Designing a minibinder against a phasin family protein

The target was a phasin family protein, or possibly one domain of it: MEYKDFLETMRSFYKMGFGVSKTSLDLMKVAADSYVSLYEVYLRQVVPSEVFDSVKKSVEMYSESQAKVFENFRKLLDQLEKQQDEIFKRMIELTEKAQKKEKQ

The starting design was this 75-residue minibinder: DDAADVFDDAADVFDRIMRFWIIGQDLMKDFIEENKDDLDDELLDLFLLFLKNSKKIFDAYRDFFRRFFGGDDDD

Computed backbone of the complex, before any changes:
């Protein structure tokens, strides 16, 4: 297998891997949000009605913090994807230069 | 319940993604071992940087999942 063909295959493989990883992050967020919603329902059943507003506010603050954590991690994945793609580009360029030099 | 089902689905997807990253790392490692005598030093350094960055991605994703869905469960 030529080095360039292998590297382009691996580049496509990693691009797909990042795509699936980001999609799974969305699934993980849905799961996390669903758990928080169920926990709020449970709390409303076991605490006095006098604290319902305090419970709602606490859950909302937790949900907003959680959403920010997921967003920050998605940004990290985007950054890592860009870095990895640049490494692939450089490897392919060096392979192409080596093959061009050999033909000469 | 619906939340438990979503957690189980997320864990299964997470496991499949971790296997995906391992496969990519192993393919690249095998390529390096098969071809290391033919690679110049600059290409070899880039391949090693690739593996280091790939491990960083794997570790970051695993640690994130464990933080939100896993405990300190090591089975």

All structures and binding effects described here were computed, and none was measured.

The first mutant carried F31K, in the binder's first helix, and its predicted affinity was about the same as that of the starting design. Phe31 had rested against the target's Tyr3 and Phe6, and the lysine reached the same rings, presumably with the hydrocarbon part of its side chain. Farther off, the hydrogen bond from binder Trp21 to target Ser21 and the salt bridge from binder Glu42 to target Arg90 disappeared without a net penalty. The starting design remained the running best.

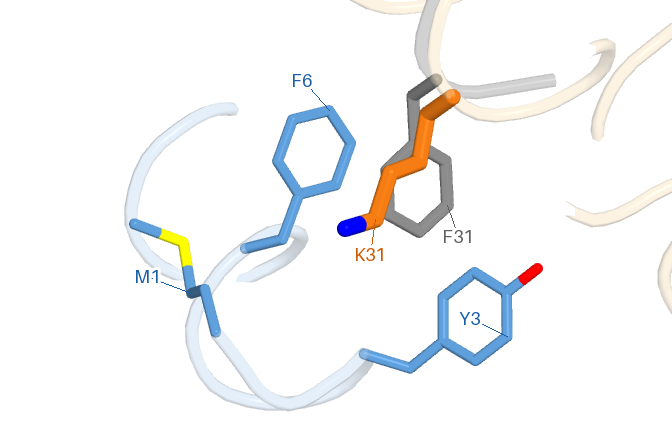
F31K beside target Met1, Tyr3 and Phe6, with the old side chain in gray, the new one in orange and the target's residues in blue. In every panel, a dashed line is a polar contact in that particular model; a bond that most other predictions lack is treated as absent in the text.

The combination of D38N, L46F and N53M was expected to hurt binding severely, and it was dropped. Binder Asp38 had only grazed target Tyr3, but on the second helix Leu46 had sat against target Arg90, Met91 and Leu94, and Asn53 had hydrogen-bonded to target Gln84. A bulky ring at 46 or the loss of the amide at 53 could have been responsible, but the mutant could not be placed reliably on the target, and the substitutions could not be judged separately.

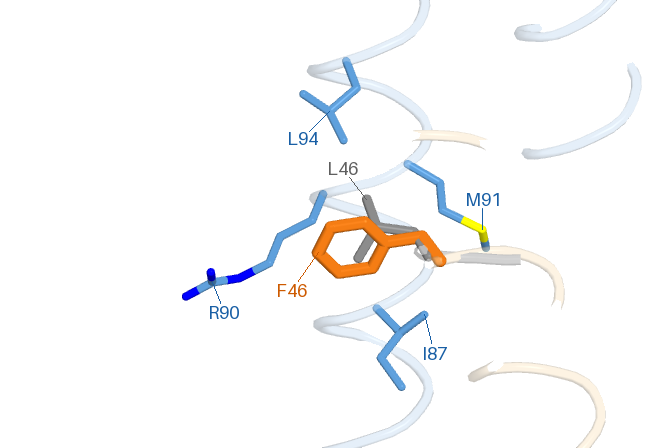
L46F with target Ile87, Arg90, Met91 and Leu94.

With F50A, in the second helix, predicted affinity was much higher. Phe50 had been wedged among the target's Tyr14, Gln84, Ile87, Phe88 and Met91. The alanine still touched Phe88, and a hydrogen bond involving the backbone now linked it to Gln84. Around it, binder Met28 reached target Tyr14, binder Phe47 reached target Phe6, and binder Leu46 traded target Leu94 for Ile87. I infer that the ring, for all its contacts, had been too large for the site, and that a methyl group let the helices settle together. This mutant became the running best.

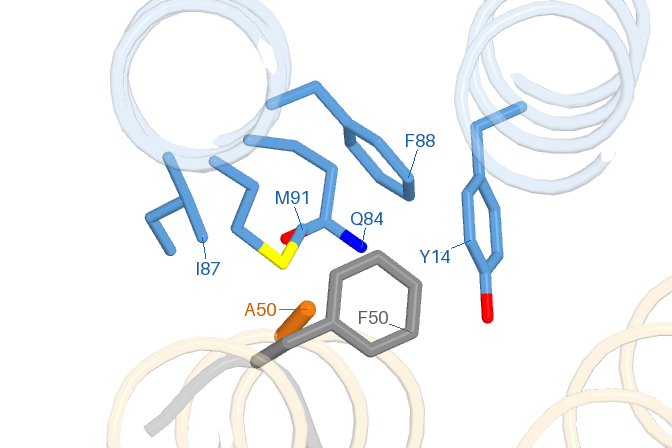
F50A among target Tyr14, Gln84, Ile87, Phe88 and Met91.

The calculation strongly disfavored the next mutant, which combined L46K, F64S and F68L, and none of these was kept. Binder Leu46 had lain against target Ile87, Arg90 and Met91, while binder Phe64 and Phe68 had covered the patch around target Val69 and Phe70. No trustworthy model of the complex emerged. Putting a positive charge near Arg90 while removing aromatic cover at the other end of the helix was plausibly too much, although the share of each substitution was unknown.

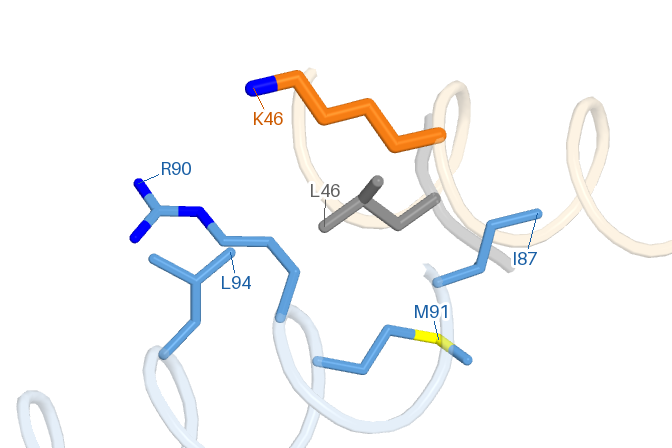
L46K, with the mutant laid onto the earlier design's pose, near target Ile87, Arg90, Met91 and Leu94.

D38L, at the end of the first helix, gave a lower predicted affinity and was set aside. Both aspartate and leucine merely brushed the target's Tyr3, so the contacts did not explain the loss. One possibility is that a hydrophobic side chain was poorly suited to a position with so little to bury it against.

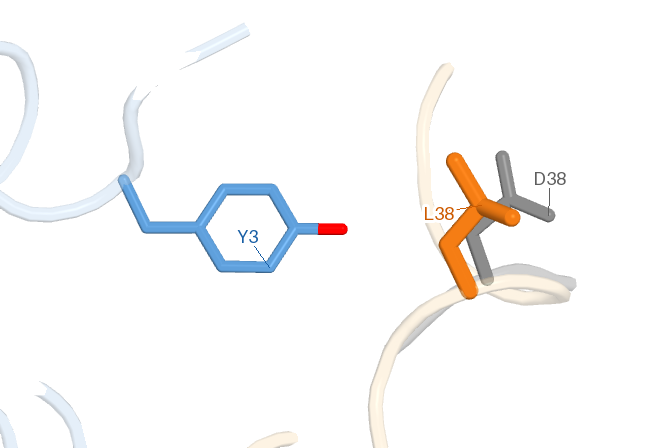
D38L near target Tyr3.

A10F, W21F and Q25H, all in the first helix, were together favored by the calculation. Binder Ala10 had touched target Leu27 and Met28, and the larger phenylalanine extended to Ala31 as well. Phe21 kept the tryptophan's place against target Tyr14, Gly17 and Phe18, though it could not hydrogen-bond to Ser21. His25, like the glutamine before it, hardly met target Tyr14. Binder Phe14 also picked up target Ser24 and Leu25. Better filling of this largely nonpolar face may explain the gain, but no single substitution could be credited. All three passed into the running best.

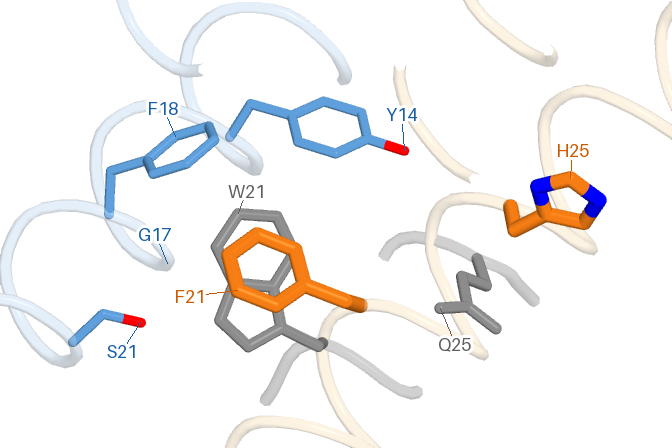
W21F and Q25H with target Tyr14, Gly17, Phe18 and Ser21.

Near the binder's N terminus, A3V left predicted affinity essentially unchanged and was not adopted. Valine leaned on the target's Tyr35 just as alanine had, its extra bulk finding no new partner. The hydrogen bond from binder Ser54 to target Tyr14 was absent from this model, at no apparent cost.

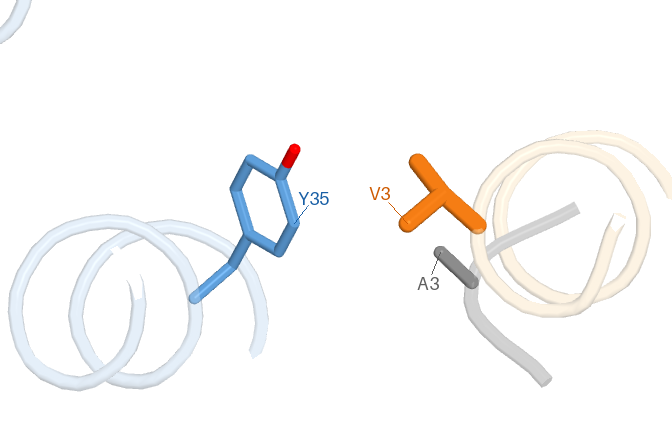
A3V against target Tyr35.

Predicted affinity was lower for the mutant bearing F10M, L49Y and F64M, so the running best stood. Of the target residues that binder Phe10 had covered, Leu27, Met28 and Ala31, the methionine retained only Met28. Binder Met64 held on to target Val69, Phe70 and Phe73 but let go of Leu25 and Met28, while Tyr49 simply took over the leucine's contact with target Ile87. Binder Phe14 lost target Ser24 and Leu25, too. Thinner packing around the target's Leu25 and Met28 was a reasonable explanation, though it could not be pinned on one substitution.

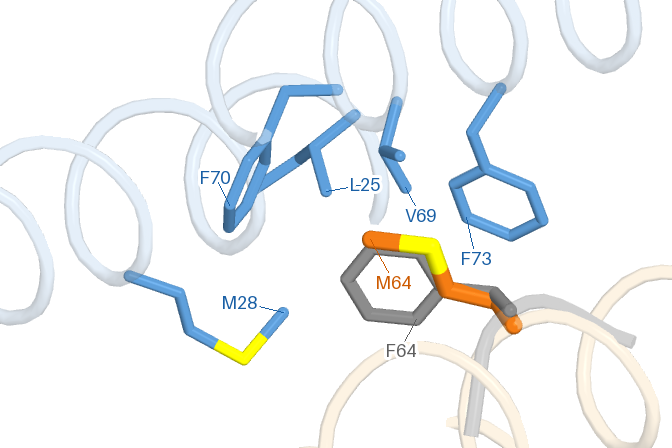
F64M with target Leu25, Met28, Val69, Phe70 and Phe73.

N35H, late in the first helix, was expected neither to help nor to hurt. The histidine lay against the target's Tyr3 as the asparagine had, so the ring seemed to offer nothing that the amide lacked. Asn35 was retained.

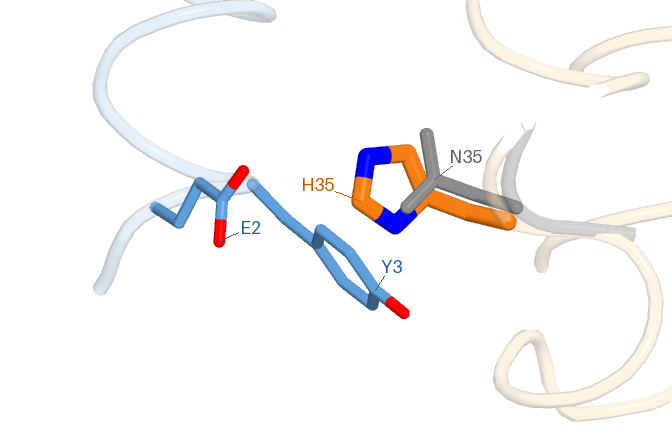
N35H beside target Glu2 and Tyr3.

Y61H, D63Q and F64I, clustered in the second helix, were together expected to help. Binder Tyr61 had hydrogen-bonded to target Ser21 and touched Phe73; histidine preserved the bond and nestled against Ser21 and Leu77 instead. Binder Asp63 had had no lasting partner, whereas the neutral glutamine lay on target Phe73, as binder Arg67 now did. Ile64 gave up the phenylalanine's contacts with target Leu25, Met28, Val69 and Phe70, keeping Phe73 and adding Leu77. The smaller side chains at 61 and 64, with the loss of a charge beside an aromatic ring, may have allowed a better fit around Phe73 and Leu77. The substitutions were not tested singly, and the whole set entered the running best.

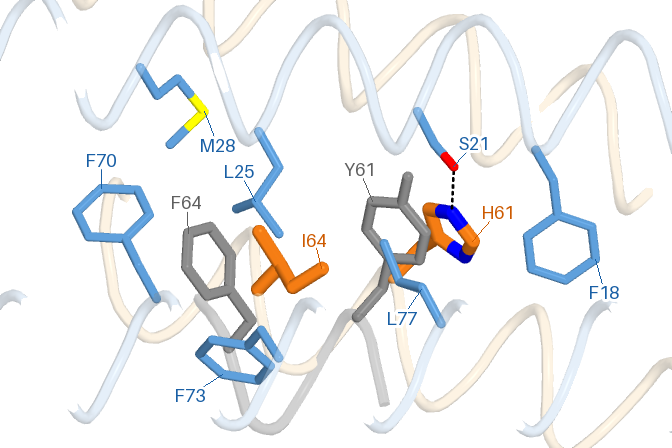
F64I and Y61H with target Phe18, Ser21, Leu25, Met28, Phe70, Phe73 and Leu77.

The calculation was indifferent to F47L, in the second helix, which was not carried forward. Phe47 had spanned the target's Phe6, Leu7 and Met91, and the shorter leucine reached only Met91. The contacts with Phe6 and Leu7 therefore appeared dispensable.

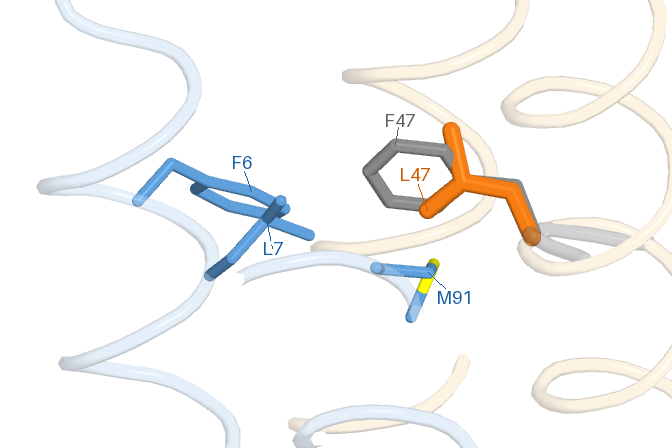
F47L with target Phe6, Leu7 and Met91.

For M28L, in the first helix, predicted affinity was likewise about level with the running best. Leucine kept the methionine's contacts with target Met10, Tyr14 and Phe88 and added Phe6. Either medium-sized hydrophobic side chain seemed to suit this nonpolar site, and the methionine stayed.

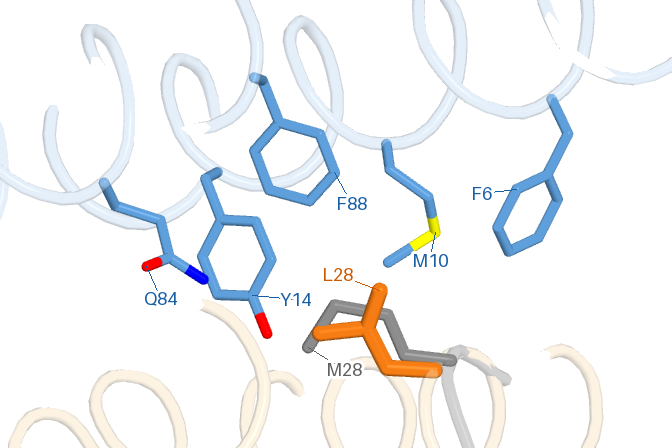
M28L among target Phe6, Met10, Tyr14, Gln84 and Phe88.

F14I made no appreciable difference to predicted affinity and was left behind. On the binder's first helix, Phe14 had lain across target Ser24, Leu25 and Met28, of which isoleucine touched only Met28. Some packing was also lost at binder Ala50 and His61, while binder Asn53 gained a hydrogen bond to the backbone of target Leu80. These changes may have offset one another.

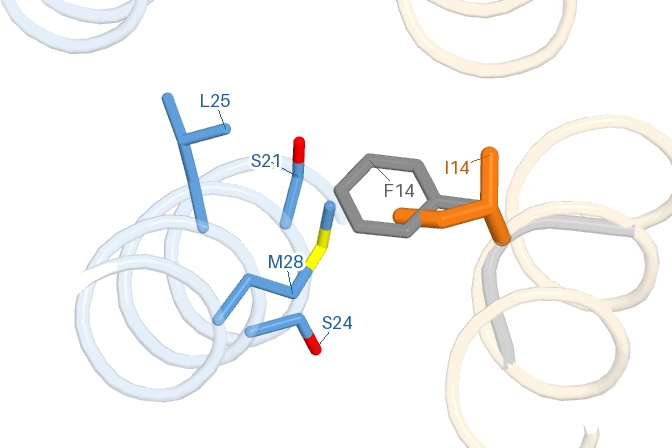
F14I with target Ser21, Ser24, Leu25 and Met28.

G71D, in the binder's C-terminal tail, was neither favored nor disfavored. Neither glycine nor aspartate made a persistent contact with the target, so the added charge presumably faced solvent. The running best kept its glycine.

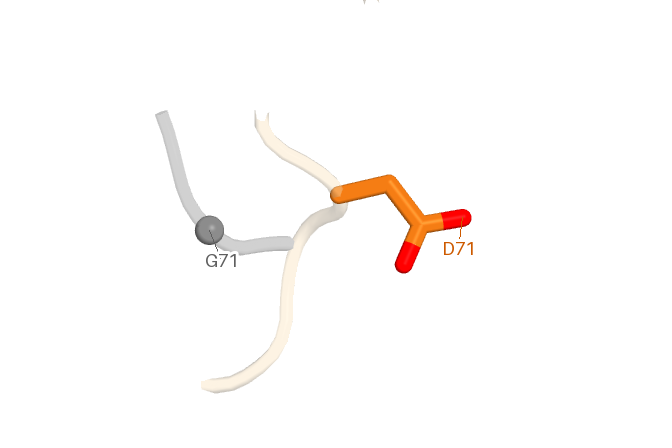
G71D, with the old binder laid onto the new pose and no target residue close enough to be drawn.

The calculation disfavored G24P, within the first helix, and it was discarded. Gly24 had only skimmed the target's Met10, Phe13 and Tyr14, and proline pressed against all of them. Farther back along the helix, however, binder Phe14 came away from target Ser24, Leu25 and Met28. Proline lacks the backbone NH that a helix uses for hydrogen bonding, so a distortion, or crowding where the chains pass close together, probably outweighed the new contacts.

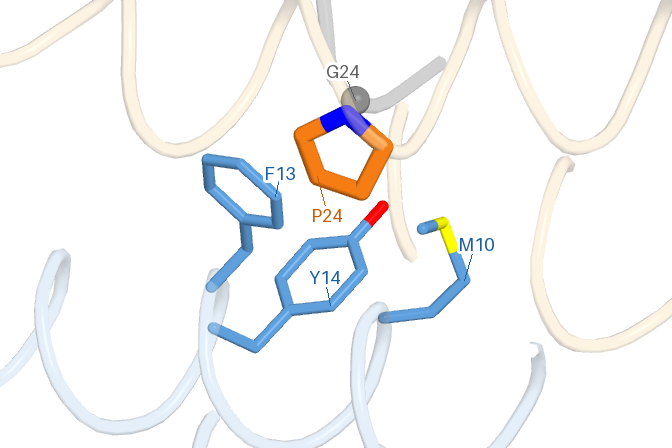
G24P against target Met10, Phe13 and Tyr14.

A mutant with L27I, M28L and D38E, all in the first helix, had much the same predicted affinity as the running best and did not replace it. Binder Ile27 and Leu28 preserved their predecessors' contacts, including those with target Met10, and each also reached target Phe6. Glu38 remained at the fringe of target Tyr3. Each substitution conserved the chemistry of its position, which fitted the neutral result.

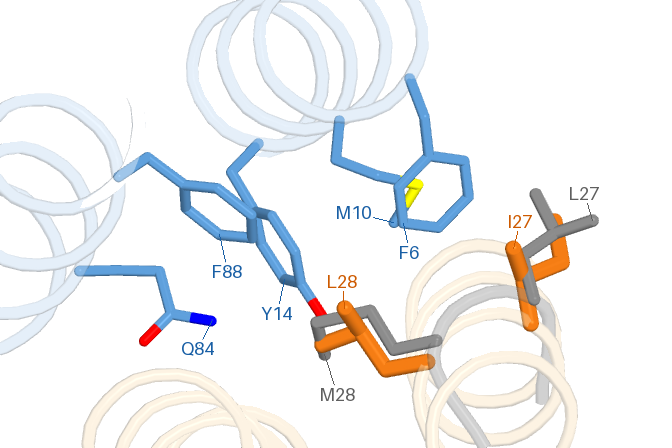
M28L and L27I with target Phe6, Met10, Tyr14, Gln84 and Phe88.

With S54G, in the middle of the second helix, predicted affinity was far lower, and the serine was kept. Ser54 had hydrogen-bonded to the target's Tyr14, whereas glycine made only glancing contact with Tyr14 and Gln84. New contacts from binder Asn53 and Lys56 to target Leu80 did not compensate. Because the same bond had vanished harmlessly in the A3V model, its loss was probably not the whole explanation. Glycine may also have left a gap and weakened the helix.

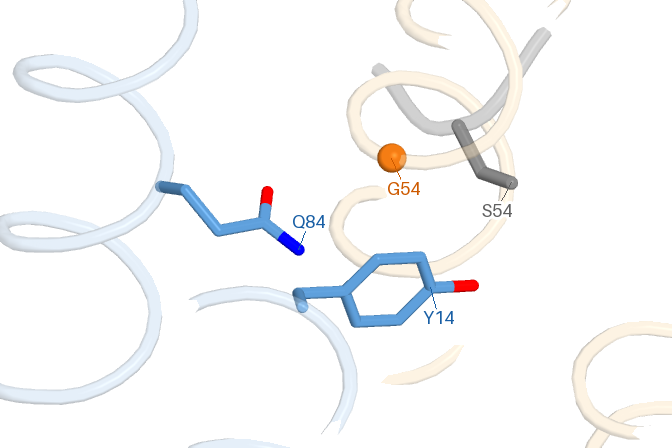
S54G near target Tyr14 and Gln84.

L49I, also in the second helix, brought no real change in predicted affinity and was not taken up. Either isomer offered the target's Ile87 a nonpolar partner of the same size.

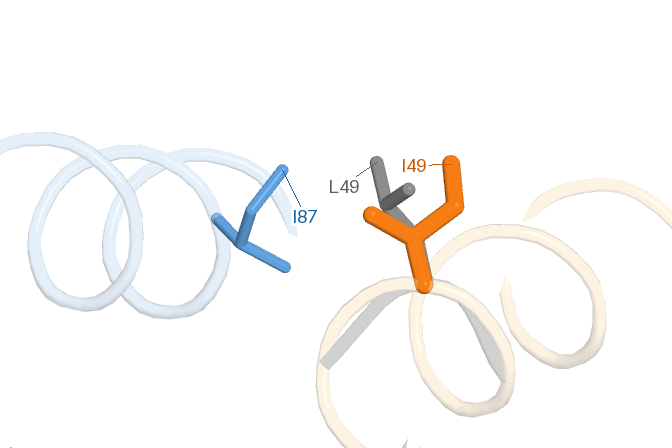
L49I against target Ile87.

The best design overall thus carried A10F, W21F, Q25H, F50A, Y61H, D63Q and F64I. Its interface was modelled with confidence, and its predicted affinity was much higher than at the start.

Its sequence was: DDAADVFDDFADVFDRIMRFFIIGHDLMKDFIEENKDDLDDELLDLFLLALKNSKKIFDAHRQIFRRFFGGDDDD

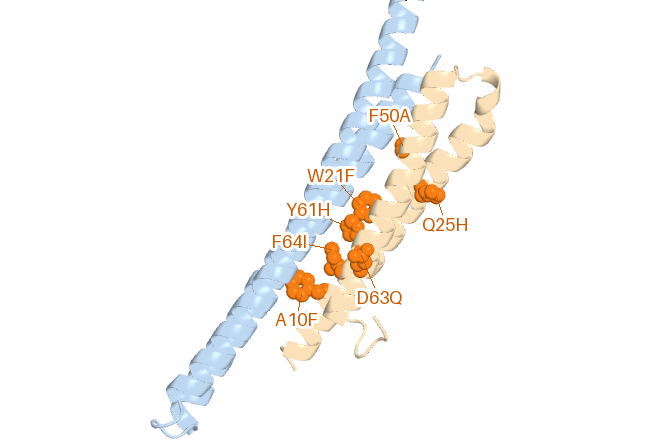
The whole final complex, with the target in pale blue, the binder in pale orange and the side chains that differ from the start as orange spheres.

For this target, the predictions favored two helices presenting a long, mostly hydrophobic face, with side chains sized to their sites. On the binder's first helix, that meant phenylalanines at 10 and 21 against target Leu27, Met28, Tyr14 and Phe18, though these arrived as part of a set. Ile17 and Phe20, never varied, covered the target from Phe13 to Ser21. Binder positions 14, 27, 28, 47 and 49 accepted other hydrophobic residues, and 3, 31, 35 and 71 tolerated the substitutions tried.

On the second helix, the clearest preference was for alanine over phenylalanine at binder position 50, facing target Gln84 and Phe88. The calculation also favored keeping Ser54 opposite target Tyr14, and the grouping of His61, Gln63 and Ile64 against target Ser21, Phe73 and Leu77. Binder Leu46 beside target Met91, Asn53 bonded to target Gln84, and Phe68 over target Phe70 seemed worth preserving, although they were changed only in combinations. The predictions argued against a bulky ring at binder position 50, proline at 24, glycine at 54 and leucine at the peripheral position 38. Added contacts alone were a poor guide to what they favored.